A phenylalanine on a short helix offers a broad, greasy ring at one end of this site, on an immunity protein 35 domain-containing protein from Leptospira weilii. Nearby loops add a methionine, a valine and several backbone groups available for hydrogen bonding. Facing them is a helical minibinder of 63 residues.

Target sequence: MDLIAATEVAKQFIARQNTHDLALNGIPLEHGHVFSFNYNSAKYLSTNKFSDMLVGHGPCLIDKSTEEVIEYGSAFSVEHAVQDYCLKMGYIKTNPT

Starting binder: MSLRERLRRFYERLRRKYPGNPRARRKLDDVYKMLQRFIDNGIVTSEEELEELIEKVEKYVGQ

The two are predicted to dock like this:
Amino acid sequence: MDLIAATEVAKQFIARQNTHDLALNGIPLEHGHVFSFNYNSAKYLSTNKFSDMLVGHGPCLIDKSTEEVIEYGSAFSVEHAVQDYCLKMGYIKTNPT
Amino acid sequence: MSLRERLRRFYERLRRKYPGNPRARRKLDDVYKMLQRFIDNGIVTSEEELEELIEKVEKYVGQ
Repeated sequence: MDLIAATEVAKQFIARQNTHDLALNGIPLEHGHVFSFNYNSAKYLSTNKFSDMLVGHGPCLIDKSTEEVIEYGSAFSVEHAVQDYCLKMGYIKTNPT
Repeated sequence: MSLRERLRRFYERLRRKYPGNPRARRKLDDVYKMLQRFIDNGIVTSEEELEELIEKVEKYVGQ
């Protein structure tokens, strides 16, 4: 799965939400085994006013091998979501401290 | 008063508003972590910005 395919998957995911005029916040980022993306209302992304922000959404991941989208909650940063998912899937391992 | 302390006072107030409501509690805990990160990373830098977000968050938690 390449960036073009990941971008189409992300666009289809937000199109299915059907409740607001949604947009991607930039292009997806690659993290080895997954891509990440964020989305919000198109209005918030254009105005940067917190009054326009949709609350409750966190980073989304696209698994390169399964092509599935995994939406994380607002408690997660992108970095934490990638680490959490890739550890759960066995794509990366915790090193000894 | 710091932004972190103002946020903490909001969290404690809202936590008491929904006793015995695990759905509201999970939403509140999630957005509290998000807002802490926004302050720590410089996304929210003023009391006015924090108050704007707090209004949005309070509606979200109570839905």

Every structure and outcome here is a computer prediction, with binding judged by how a model rates the interface, and nothing is measured.

At the start, the binder's second helix lies along the target's Ser74 to Ser77, while its third helix and the preceding loop gather around the target's Phe50. Each candidate mutates the incumbent, the best design so far, and is compared with it.

## Candidate 1: positions 30 and 33

D30Y with K33F is predicted to diminish binding sharply. The binder's Asp30 and Lys33, on the second helix, both rest against the target's Ala75. With aromatics in their place, the model finds no reliable pose, perhaps because two rings crowd this small residue.

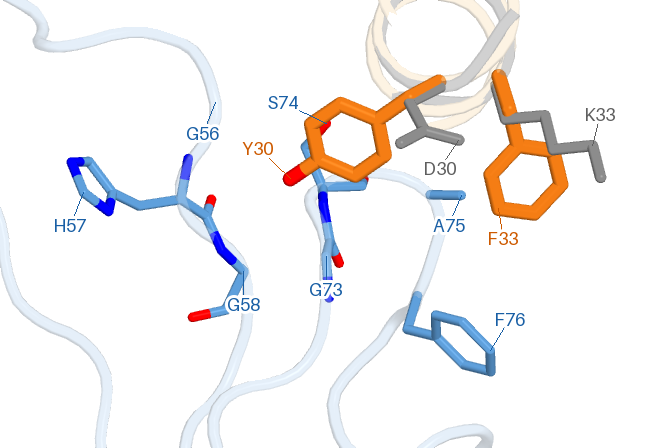
D30Y and K33F overlaid on the incumbent's pose near target Ser74, Ala75 and Phe76, with old side chains gray, new ones orange and target residues blue. These views use one predicted model apiece and draw its polar contacts as dashes; the description keeps to bonds found in a majority of the models.

## Candidate 2: positions 38 and 52

F38V plus E52R makes a much poorer predicted binder. The binder's Phe38 covers the target's Phe50 and Met53, and Glu52, on the third helix, hydrogen-bonds to target Ser51. Shrinking one and reversing the other's charge leaves the docking uncertain, and either could be responsible.

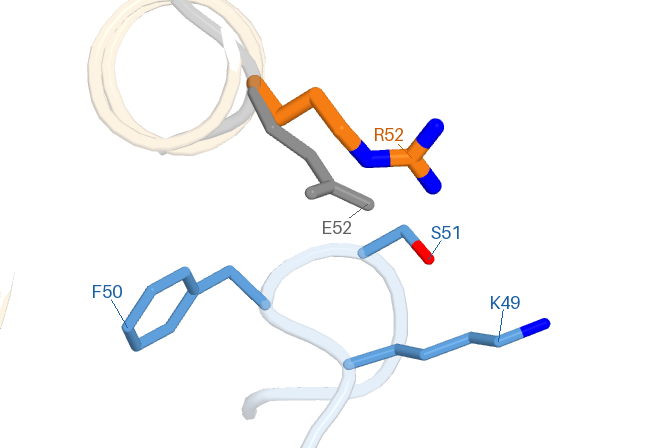
E52R overlaid on the incumbent's pose beside target Phe50 and Ser51.

## Candidate 3: positions 29 and 52

With D29S and E52Q, the design is more likely to bind, by the model, and becomes the incumbent. Binder position 29 makes no lasting contact either way. Gln52 gives up the glutamate's hydrogen bonds to target Ser51 and only grazes Phe50, so the contacts don't explain the gain.

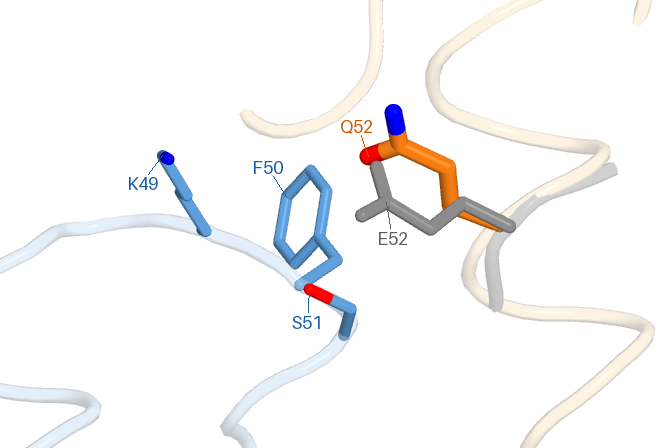
E52Q beside target Phe50 and Ser51.

## Candidate 4: positions 37 and 53

R37V with L53Q is far inferior by the score. The binder's Arg37 hydrogen-bonds to the target backbone at Ser74, Ala75 and Phe76, which a valine side chain cannot do. Binder Leu53 sits against target Phe50 and Met53, greasy company for a polar glutamine. No dependable pose emerges.

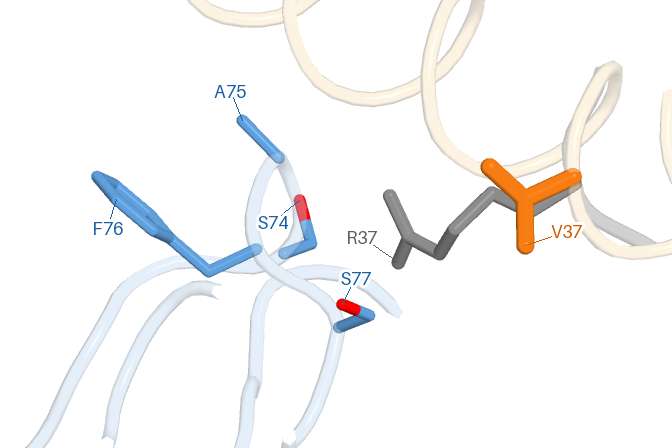
R37V overlaid on the incumbent's pose at target Ser74 to Ser77.

## Candidate 5: positions 34 and 52

M34I and Q52H leave the design much less likely to bind, by the model. The binder's flexible Met34 leans on target Ser74, while Gln52 skims Phe50. A branched isoleucine or a histidine ring may fit badly, but the variant cannot be placed firmly enough to tell.

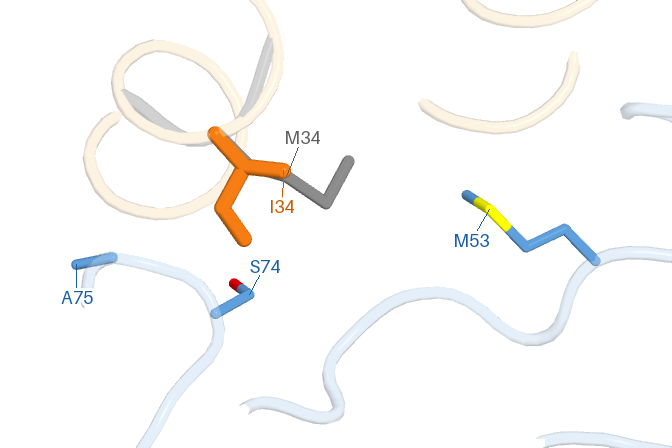
M34I overlaid on the incumbent's pose near target Met53 and Ser74.

## Candidate 6: positions 52 and 53

Q52E with L53M gives a poorer predicted binder. The restored glutamate presses on target Phe50, and the binder's methionine touches the same target residues as leucine, Phe50 and Met53. Nothing obvious is lost, so the cost may lie in the returning charge or the floppier side chain.

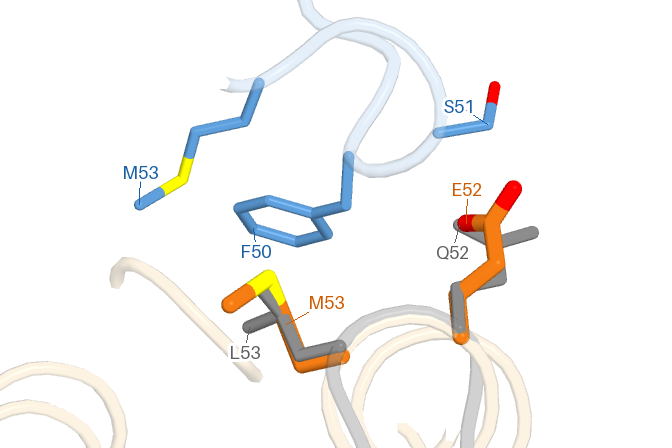
L53M and Q52E against target Phe50, Ser51 and Met53.

## Candidate 7: positions 34 and 49

M34F plus E49Q is predicted to diminish binding. The binder's Phe34 keeps methionine's contact with target Ser74 and adds Met53, while Gln49, on the third helix, meets target Phe50 as glutamate does. These contacts offer no reason for the decline.

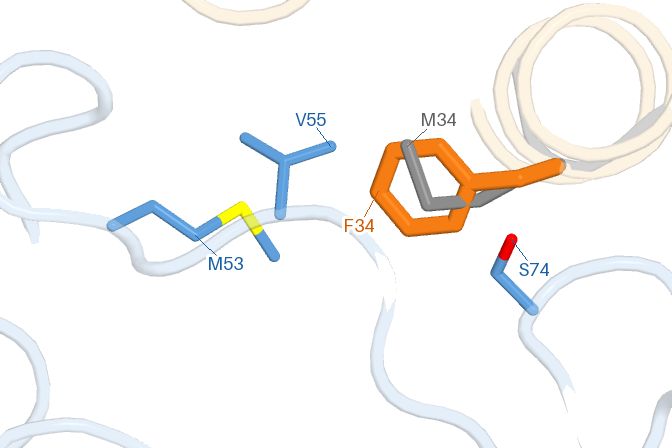
M34F among target Met53, Val55 and Ser74.

## Candidate 8: positions 38 and 56

F38Y and K56A are together inferior by the score. The binder's Tyr38 still meets target Met53. On the third helix, however, Lys56 hydrogen-bonds to the target backbone at Ser51 and Met53, whereas alanine only brushes the surface. Losing those bonds is a plausible cause, and binder Leu53 also slips off target Met53.

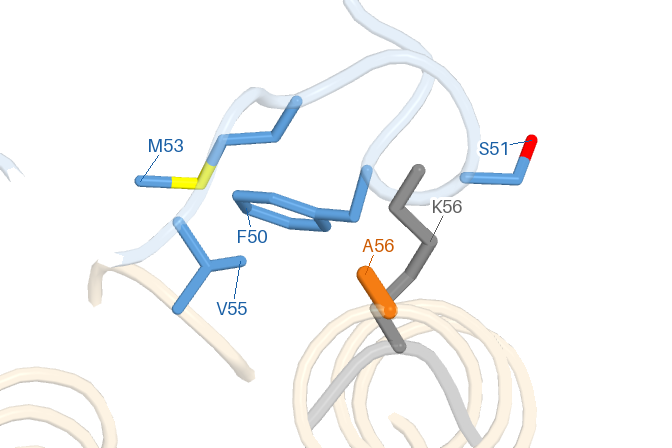
K56A facing target Phe50, Ser51, Met53 and Val55.

## Candidate 9: positions 38 and 44

F38L with V44A leaves predicted binding about level, and the incumbent stays. The binder's Leu38 loses the ring's contact with target Met53, while Ala44, in the loop, still reaches target Phe50. This edge of the interface seems to tolerate somewhat smaller hydrophobic residues.

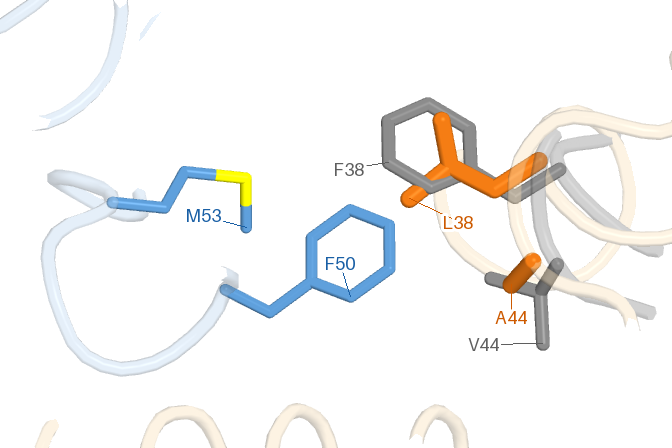
V44A and F38L near target Phe50 and Met53.

## Candidate 10: positions 53 and 56

Given L53A and K56L, the design is less likely to bind, by the model. The binder's Ala53 keeps target Phe50 but loses Met53. Leu56 nestles against target Phe50, Met53 and Val55 without lysine's hydrogen bonds, and binder Met34, Ile43 and Glu49 lose their contacts. New hydrophobic packing apparently cannot cover these losses.

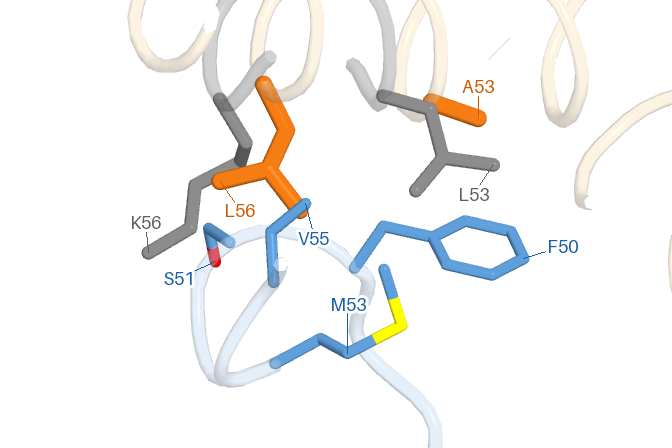
K56L and L53A against target Phe50, Ser51, Met53 and Val55.

## Candidate 11: positions 31 and 57

V31D with V57T is predicted to boost binding, and both are carried forward. On the second helix, Val31 hardly reaches the target, whereas Asp31 hydrogen-bonds to target Ser74 through side chain and backbone. Binder Asp30 and Tyr60 also gain bonds, to target Ser74 and Gly56 respectively. Thr57, like valine, only grazes target Val55, so the new polar network is the likelier explanation.

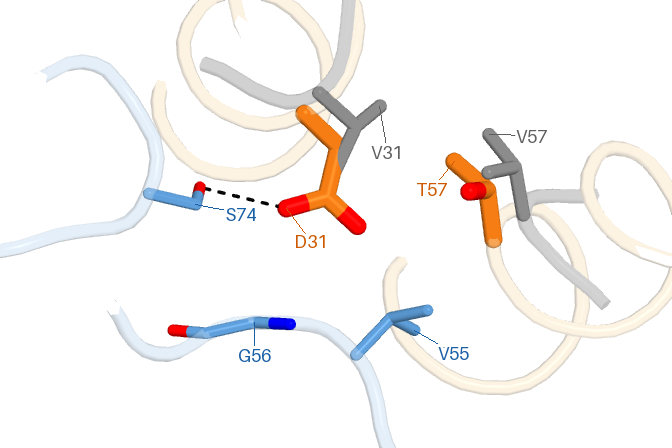
V31D and V57T near target Val55, Gly56 and Ser74.

## Candidate 12: positions 55 and 57

E55D plus T57V yields a better predicted binder, which takes over as incumbent. Binder position 55 stays clear of the target, but the restored Val57, on the third helix, now sits snugly against target Val55. Pairing two hydrophobic side chains probably helps, though E55D may contribute.

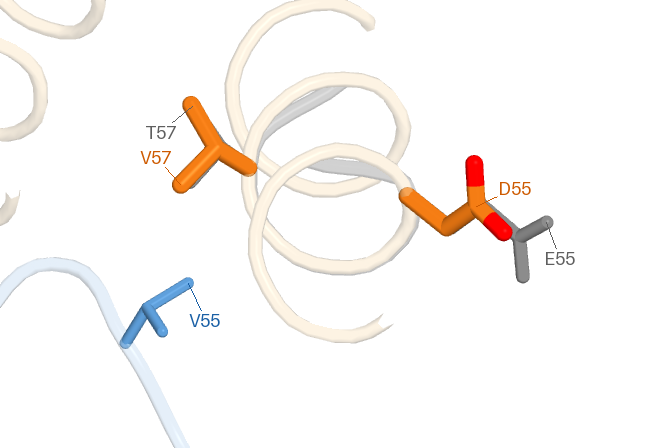
T57V and E55D with target Val55.

## Candidate 13: positions 31 and 56

D31N and K56D are predicted to diminish binding severely. The binder's Asp31, now bonded to target Ser74 and the Gly56 backbone, loses its charge. Binder Lys56 becomes a short acid, unable to donate hydrogen bonds to backbone carbonyls. The model settles on no convincing arrangement.

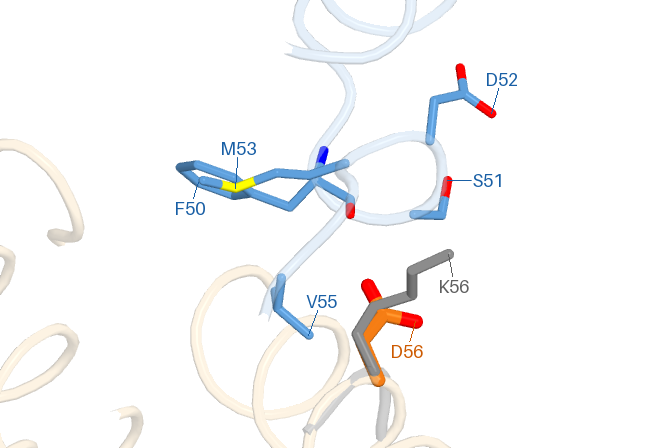
K56D overlaid on the incumbent's pose near target Ser51, Asp52 and Met53.

## Candidate 14: positions 33 and 37

By the score, K33E with R37V is far inferior. The binder's Glu33 still touches target Ala75, but Val37 loses all of arginine's bonds to the target backbone and its contact with Ser77. Both candidates carrying R37V fall steeply, suggesting that arginine is an anchor, although neither isolates it.

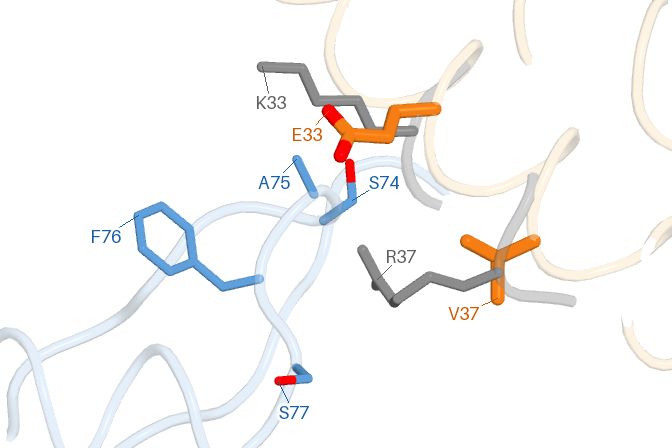
R37V and K33E along target Ser74 to Ser77.

## Candidate 15: positions 49 and 57

E49Y plus V57Y produces a much poorer predicted binder. The binder's Glu49 lies against target Phe50, and Val57 against target Val55. With tyrosines there, the pose becomes unreliable, possibly because one or both rings lack room.

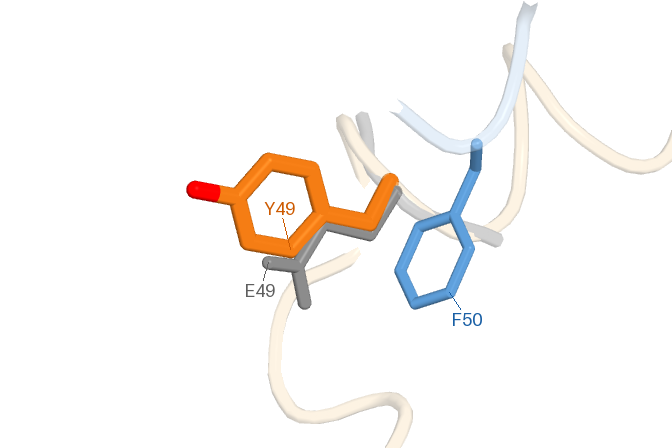
E49Y overlaid on the incumbent's pose beside target Phe50.

## Candidate 16: positions 52 and 53

Q52E and L53A make binding far less likely, by the model, with no trustworthy pose. The binder's Gln52 skims target Phe50 and Ser51, while Leu53 supports the Phe50 ring. Alanine probably leaves a gap, and the returning charge may add to the cost.

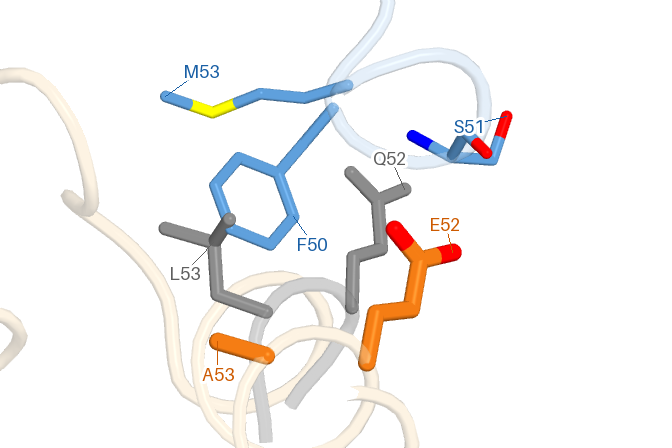
Q52E and L53A overlaid on the incumbent's pose near target Phe50, Ser51 and Met53.

## Candidate 17: positions 31 and 56

D31E with K56S is inferior by the score. The binder's Glu31 preserves aspartate's bonds to target Gly56 and Ser74. Ser56 still touches target Val55 but no longer bonds to the Ser51 and Met53 backbone, which again points to the missing lysine.

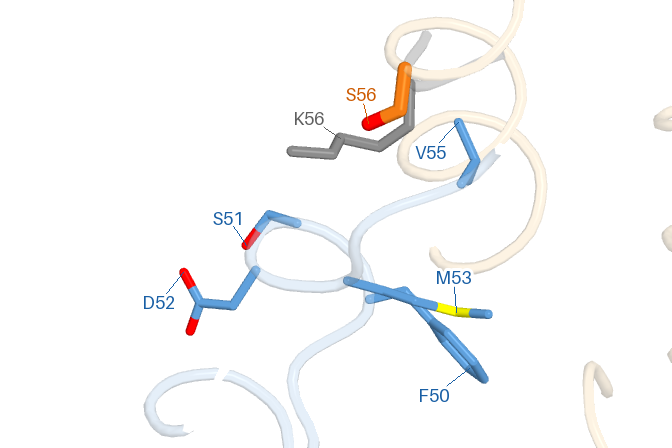
K56S facing target Ser51, Met53 and Val55.

## Candidate 18: positions 30 and 33

For D30Y with K33Y, predicted binding drops steeply. The contacts of binder Asp30 and Lys33 with target Ala75 give way to an uncertain pose, as in candidate 1. Both variants share Tyr30, so that ring alone could be the obstacle.

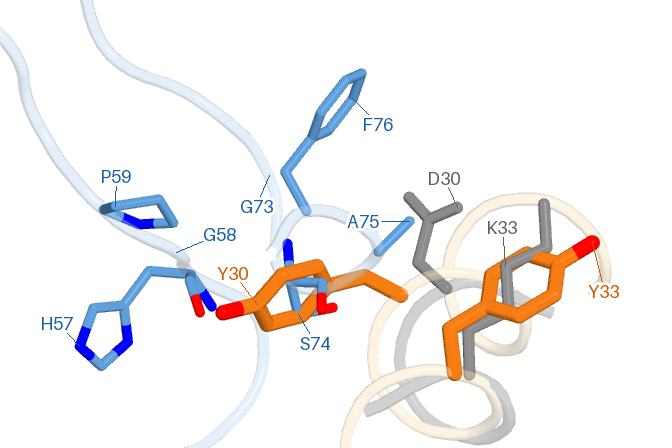
D30Y and K33Y overlaid on the incumbent's pose near target Ser74, Ala75 and Phe76.

## What the target wants

The best design is candidate 12, a far better predicted binder than the start, with a confidently modelled interface. It carries D29S, V31D, E52Q and E55D, with position 57 back at valine.

Final binder: MSLRERLRRFYERLRRKYPGNPRARRKLSDDYKMLQRFIDNGIVTSEEELEQLIDKVEKYVGQ

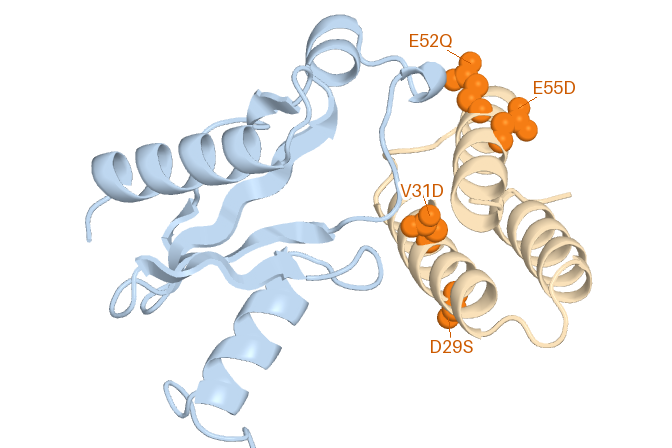
The final complex, with the target pale blue, the binder pale orange and side chains that differ from the start as orange spheres.

The predictions favor polar anchors around a hydrophobic patch, though paired mutations make each residue's share an inference. On the binder, long, positive Arg37 and Lys56 reach the target's backbone, and an acid at position 31 bonds to target Ser74 and Gly56. Between these anchors, binder Met34, Val57 and Tyr60 cover target Val55, while Leu53, Ile43, Val44 and Glu49 surround target Phe50. Neutral glutamine appears preferable at binder position 52, and positions 38 and 44 tolerate modest trimming.

The predictions argue against replacing the binder's Arg37, Lys56 or Leu53, and against paired aromatics at 30 and 33 or at 49 and 57. In these models, extra packing is a poor trade for hydrogen bonds to the target's backbone.